A minibinder for a TyrR/PhhR family DNA-binding protein

The target, a TyrR/PhhR family helix-turn-helix protein from Enterobacteriaceae: DLLNLPPLRDCPQDIMPLTELFVARFADEQGVPRPKLSADLSTVLTRYGWPGNVRQLKNAIYRALTQLEGYELRPQDILLPDYDAATVAVGEDAMEGSLDDITSRFERSVLTQLYRSYPSTRKLAKRLGVSHTAIANKLREYGLSQKKGEE

The starting binder, 81 residues long: MSPEERRRRAELARLAAELLRLLADRDAPPRAIGAAWRRAEEYMTEDEAHRVGRLYMRYIMRGRPPETLRMIREEFRRILQ

The binder's second and third helices face two stretches of the target. One runs from a helix end (F26 to Q30) into a loop (G31 to K36), and the other from helical L65 and T66 into a loop reaching Y71.

All structures and binding outcomes here are computer predictions, not measurements. Every change is to the binder, and each variant is made from and compared with the current lead, initially the starting design.

Problem: M57, on helix 3, rests against target V32 and P33. What does M57V do?

Solution: The modelled interaction gets weaker, and the binder has no reliable placement. Short, branched valine probably cannot reach as far as methionine. M57 stays.

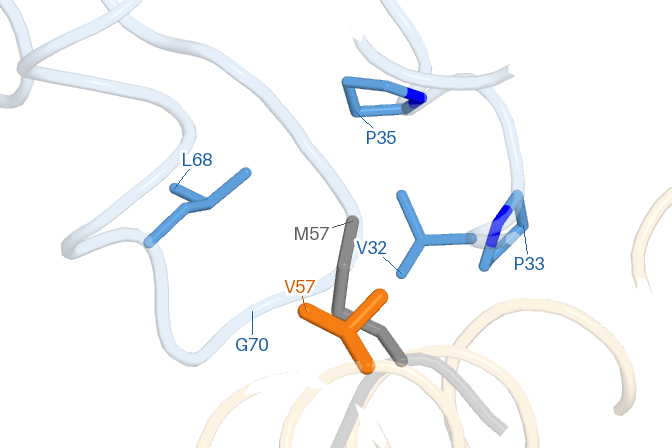
M57V near target V32 and P33, with the old side chain gray, the new one orange and target residues blue. Each close-up shows one of several predicted models, with close polar atoms joined by dashes; the text counts only contacts that most of the models share.

Problem: R38, on helix 2, forms a salt bridge with target D28 and lies near the like-charged target R34. M57 touches target V32 and P33, while loop residue R62 has no steady partner. How does R38N+M57F+R62F fare?

Solution: Predicted binding weakens and the pose becomes uncertain, so the changes are dropped. Losing the salt bridge or crowding position 57 with a rigid ring could each be responsible.

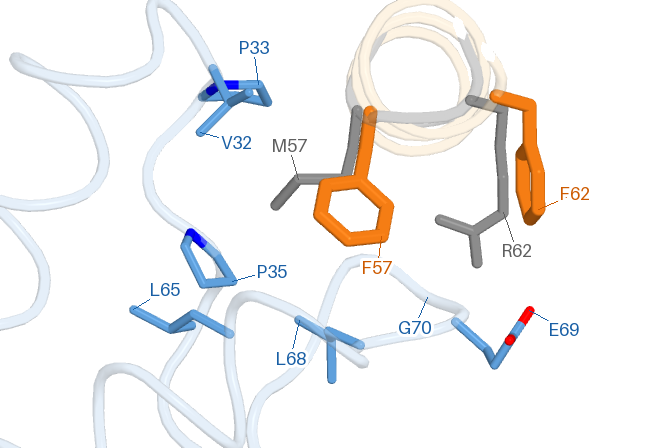
M57F and R62F, overlaid on the earlier pose, near target V32, P33 and E69.

Problem: R54, on helix 3, only grazes target G70 and Y71. What follows from R54L?

Solution: The modelled interaction gets weaker, with no dependable pose, and R54 is kept. Its light contacts explain little, though a positive charge may suit the neighborhood of target E69.

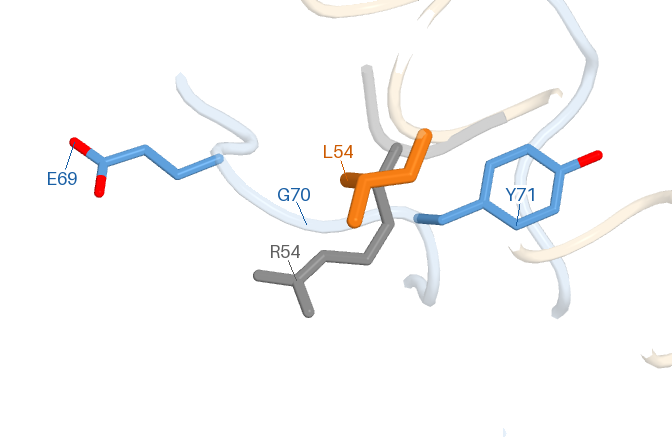
R54L beside target E69, G70 and Y71.

Problem: M57 makes nonpolar contact with target V32 and P33. What happens with M57K?

Solution: The modelled interaction gets much stronger, and this variant becomes the current lead. K57 keeps both contacts and adds hydrogen bonds to the backbone of target L65 and L68. Binder R54 also settles against target E69 and bonds to its backbone. Lysine probably fits because its carbon chain stands in for methionine while its charged tip reaches carbonyl oxygens exposed where the target helix ends.

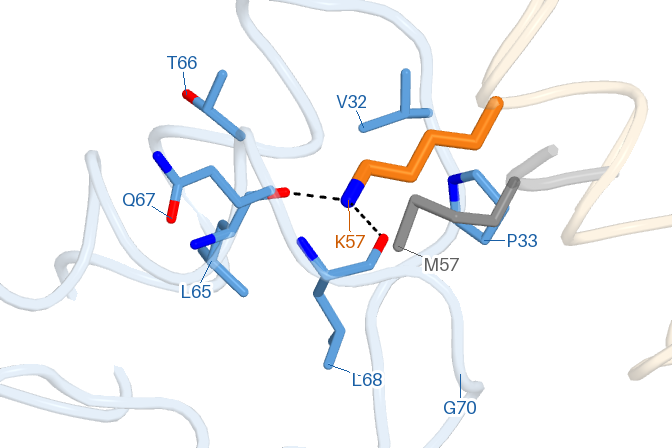
M57K among target V32, P33, L65 and L68.

Problem: H50, on helix 3, leans on target Y71. What is the effect of H50W?

Solution: The modelled interaction is weaker, so H50 stays. W50 touches target G70 as well as Y71, but binder R54 no longer rests against target E69. The larger ring may disturb the fit along this loop.

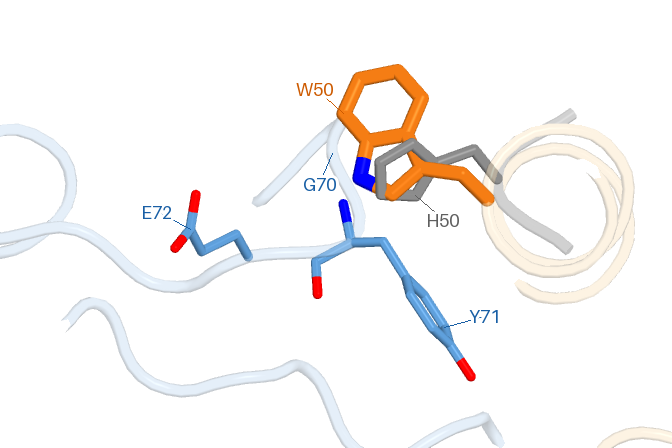
H50W beside target G70, Y71 and E72.

Problem: On helix 2, P30 touches target Q30, and W37 covers target P33 and hydrogen-bonds to target Y71. R54 contacts target E69 and bonds to its backbone. What comes of P30Q+W37L+R54N?

Solution: Predicted binding falls sharply, no trustworthy pose emerges, and the variant is discarded. Leucine lacks tryptophan's broad face and hydrogen-bond donor, and asparagine lacks arginine's reach, but the blame cannot be divided among the changes.

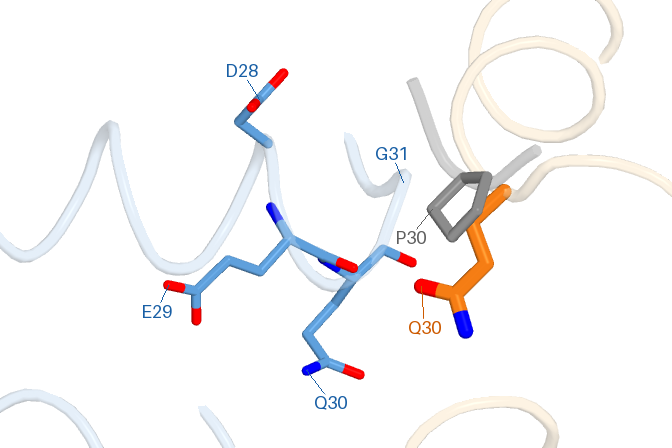
P30Q near target E29, Q30 and G31.

Problem: On helix 3, G53 brushes target P33 and I60 sits against target V32. How does G53D+I60V compare?

Solution: The modelled interaction gets much weaker and the placement is unresolved, so neither change is adopted. Aspartate puts bulk and charge beside a nonpolar proline, a plausible cause, although I60V is not tested separately.

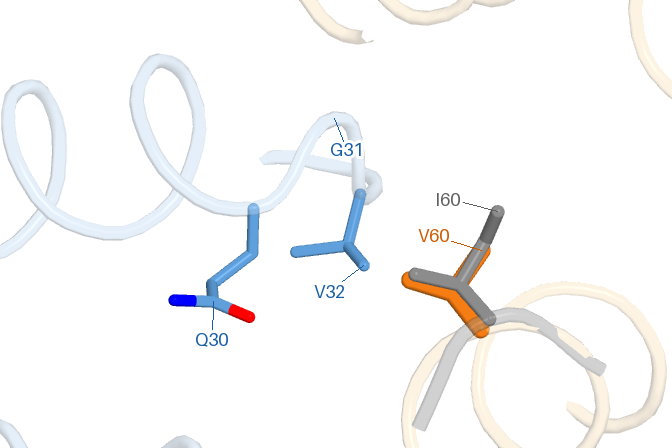
I60V, overlaid on the earlier pose, near target Q30, G31 and V32.

Problem: W37 lies on target P33 and hydrogen-bonds to target Y71. What does W37F do?

Solution: The modelled interaction weakens, and W37 remains. F37 still meets the proline but cannot bond to the tyrosine, and binder R54 loses its bond to the target E69 backbone. Tryptophan seems to offer more than an aromatic surface, since its ring nitrogen can donate a hydrogen bond.

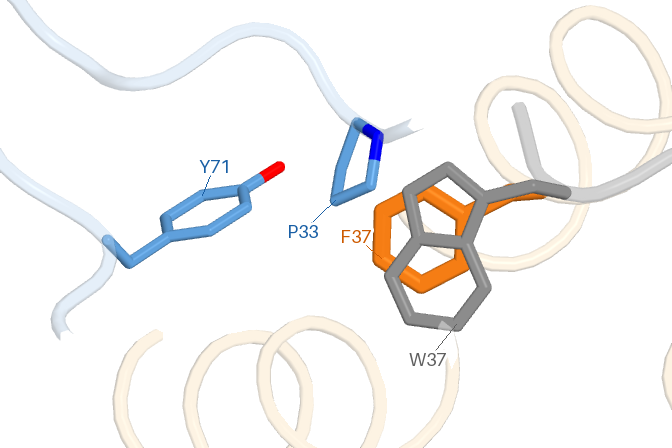
W37F with target P33 and Y71.

Problem: P30 touches target Q30, and E41, on helix 2, hydrogen-bonds to target Y71. K57 lies along target V32 and P33 and bonds to the backbone of target L65 and L68. What happens with P30L+E41M+K57L?

Solution: The modelled interaction becomes far weaker, without a credible pose, and the current lead stands. Nonpolar side chains cannot reproduce the hydrogen bonds of E41 and K57, which probably accounts for much of the loss.

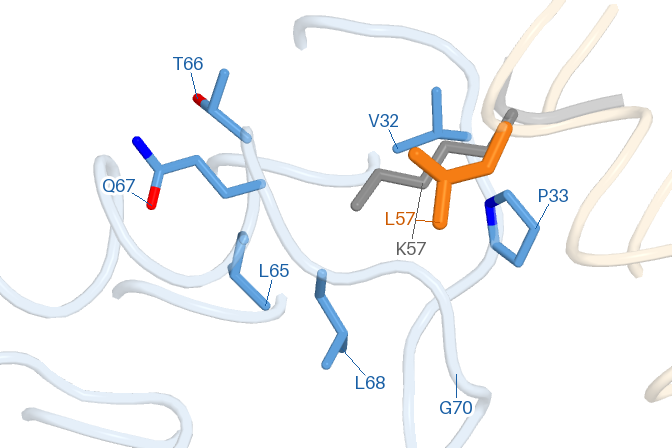
K57L, overlaid on the earlier pose, among target V32, P33, L65 and L68.

Problem: R38 pairs with target D28, and A49, on helix 3, skims target Y71. K57 links the target's V32 and P33 to its L65 and L68 backbone. How does R38K+A49S+K57L fare?

Solution: Again predicted binding drops steeply and the pose is uncertain, so the variant is set aside. R38K keeps its charge and A49S is a small change. Suspicion falls on K57L, shared with the previous variant, though it is not isolated.

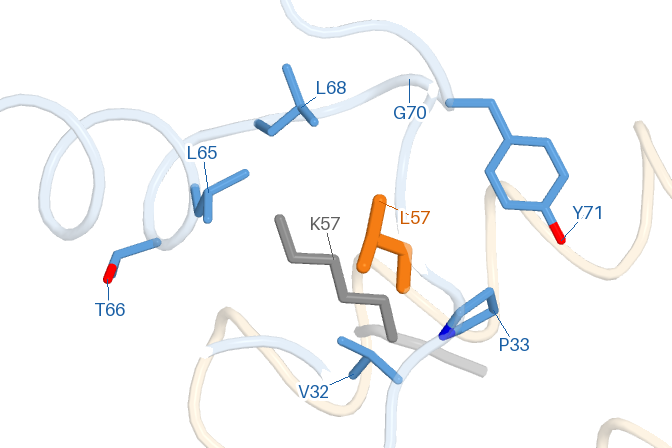
K57L near target V32, P33, L65 and L68.

Problem: G34, on helix 2, makes glancing contact with target G31, and H50 leans on target Y71. What follows from G34A+H50A?

Solution: The modelled interaction gets stronger, making this the current lead. A34 fits against target G31, and A50 still reaches target Y71. Binder R31 and R38 gain contact with target D28 and R34 respectively, while binder R54 lets go of target E69 and binder M61 of target Q30. Alanine favors helices and may allow a closer fit, but neither change can be credited alone.

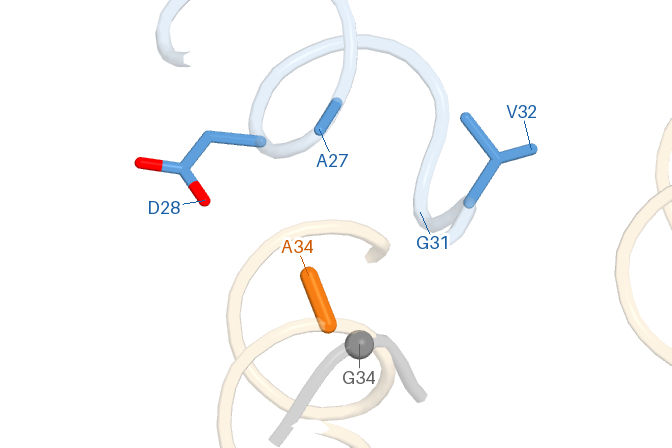
G34A near target A27, D28, G31 and V32.

Problem: A34 sits against target G31, and G53 lightly touches target P33 and Y71. What is the effect of A34W+G53N?

Solution: The modelled interaction is much weaker, with no settled pose, and both changes are rejected. Each adds bulk close to the target. This result and the earlier variant containing G53D suggest little spare room at position 53, although A34W could also clash.

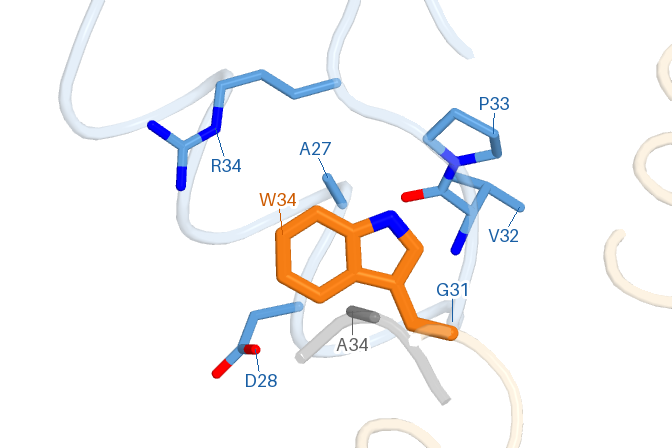
A34W beside the target stretch from A27 to R34.

Problem: E46, on helix 3, just reaches target K36, while binder A36 and R64 have no steady partners. What comes of A36S+E46D+R64K?

Solution: The modelled interaction is about the same, and the current lead is kept. D46 lies against target K36 and forms a salt bridge with it, while binder S36 and K64 stay unengaged. An added ion pair need not bring a gain, perhaps because water competes for the charges.

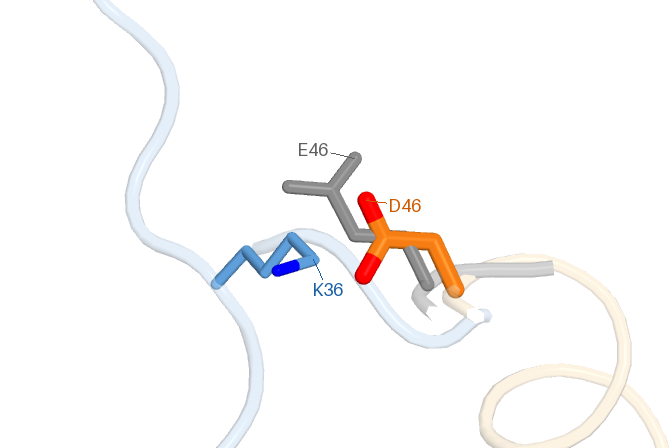
E46D with target K36.

Problem: Neither L15, on helix 1, nor A32, on helix 2, steadily touches the target. What does L15H+A32E do?

Solution: Predicted binding hardly moves, and the changes are not retained. Neither new side chain finds a lasting partner, which likely explains the indifference.

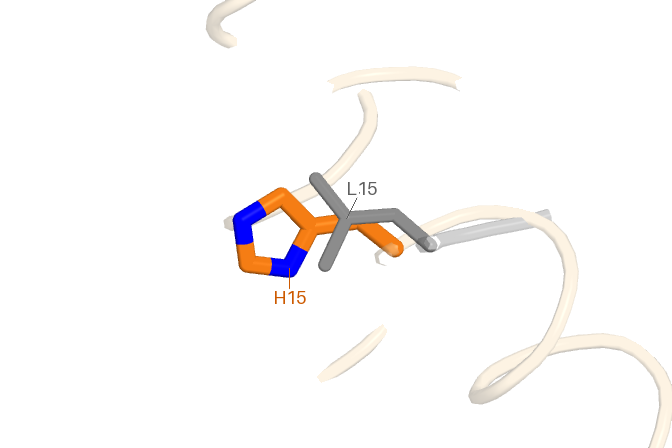
L15H, with no target residue close enough to be drawn.

Problem: On helix 2, P30 rests on target Q30 and I33 grazes target G31. How does P30R+I33S compare?

Solution: The modelled interaction gets far weaker, so the current lead holds. R30 gains hydrogen bonds to target Q30, including its backbone, and binder R54 returns to target E69. However, S33 has no steady contact, binder R31 and R38 stop resting against target D28 and R34, and binder W37 loses its bond to target Y71. The new bonds may come at the cost of shifting helix 2.

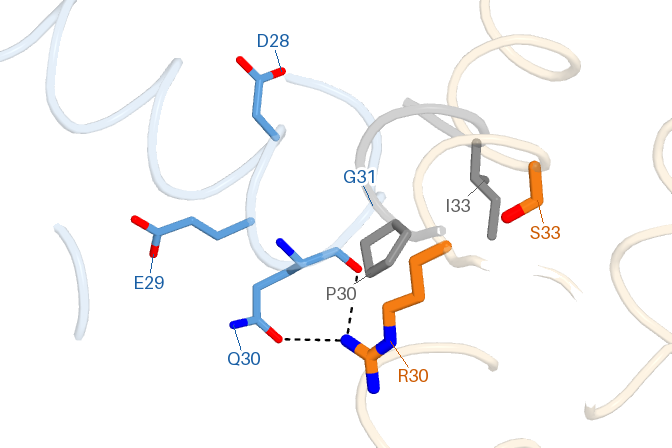
P30R and I33S near target D28, Q30 and G31.

Problem: M1, at the binder's N-terminus, has no steady target contact. What happens with M1P?

Solution: The modelled interaction is essentially unchanged, as expected for a position that stays off the interface. M1 is kept.

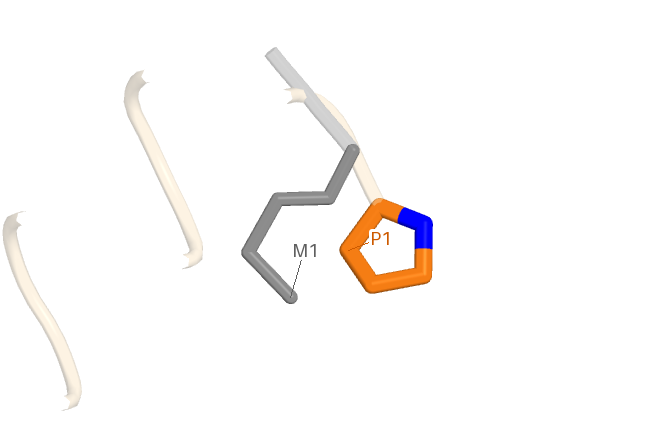
M1P, with no target residue near enough to show.

Problem: R38 pairs with target D28 and touches target R34, and E41 bonds to target Y71. M61, on helix 3, nestles against target V32 and T66. What follows from R38L+E41K+M61Y?

Solution: The modelled interaction weakens greatly, the pose is unreliable, and nothing is carried forward. Removing a salt bridge, reversing a charge and introducing a bulky ring could each contribute.

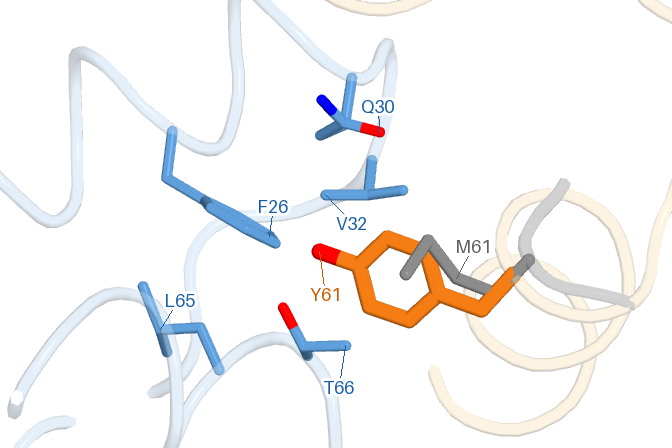
M61Y, overlaid on the earlier pose, near target F26, V32 and T66.

Problem: E41 bonds to target Y71, I60 touches target V32, and M61 meets target V32 and T66. How does E41D+I60M+M61E fare?

Solution: Predicted binding is much weaker, with no convincing placement, so the variant is dropped. Aspartate may fall short of the tyrosine, and glutamate brings charge to a largely nonpolar patch. The separate effects remain unknown.

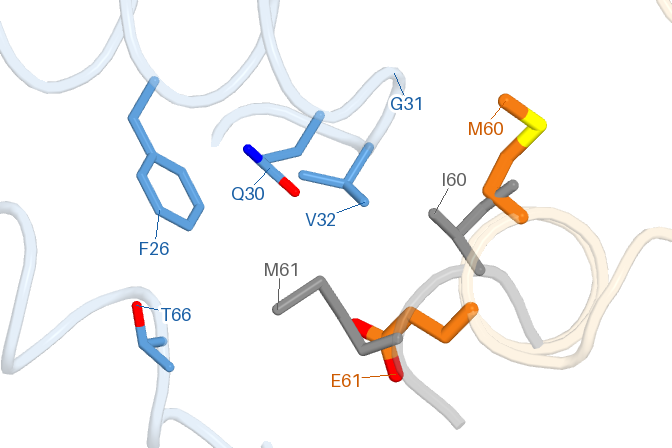
I60M and M61E near target F26, V32 and T66.

Problem: E46 just reaches target K36, and I60 touches target V32. Y56, on helix 3, covers target G31, V32 and P33 and bonds to the G31 backbone. What comes of E46D+Y56V+I60V?

Solution: The modelled interaction gets stronger, and this variant becomes the current lead. D46 forms a salt bridge with target K36, V56 touches only target P33, and V60 keeps target V32. Binder I33 now sits on target G31, and K57 adds a bond to the target T66 backbone. Binder A34, R38 and K57 give up contact with target G31, R34 and P33 respectively.

Smaller side chains may let the helices seat better, though no change is isolated. Since I60V is tolerated here, G53D looks the likelier cause of the earlier G53D+I60V loss.

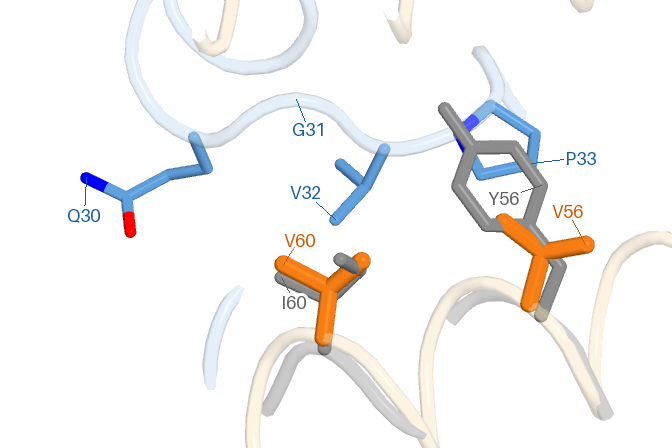
Y56V and I60V beside target G31, V32 and P33.

This variant is the best overall, combining G34A+E46D+H50A+Y56V+M57K+I60V. Its predicted binding is far stronger than the starting design's, and its interface is modelled with confidence.

The final sequence: MSPEERRRRAELARLAAELLRLLADRDAPPRAIAAAWRRAEEYMTDDEAARVGRLVKRYVMRGRPPETLRMIREEFRRILQ

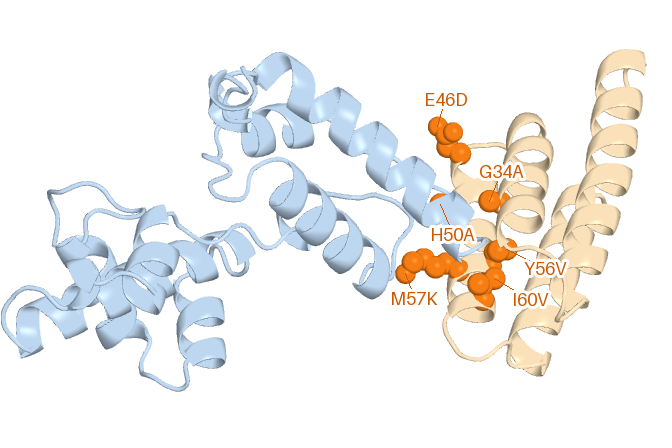
The final complex, with the target pale blue, the binder pale orange and side chains that differ from the start as orange spheres.

Above all, the predictions favor lysine at binder position 57, lying against target V32 and bonding to the backbone of target L65, T66 and L68. They also favor tryptophan at 37, spanning target P33 and Y71, with E41 supplying another hydrogen bond to that tyrosine. Binder V56, V60 and M61 provide nonpolar cover around target V32 and P33, and binder P30 and I33 meet target Q30 and G31.

Small residues appear to suit binder positions 34, 49, 50 and 53, although that evidence comes mostly from combined changes. Around them, the favored design matches charges: binder R31 and R38 with target D28, D46 with target K36, and R62 with target E69. Binder R54 rests beside target G70.

The predictions argue against purely nonpolar side chains at 57, leucine at 54, phenylalanine at 37 and tryptophan at 50. Less directly, they discourage bulk at 34 or 53, and trading the fit of helix 2 for extra hydrogen bonds at its start.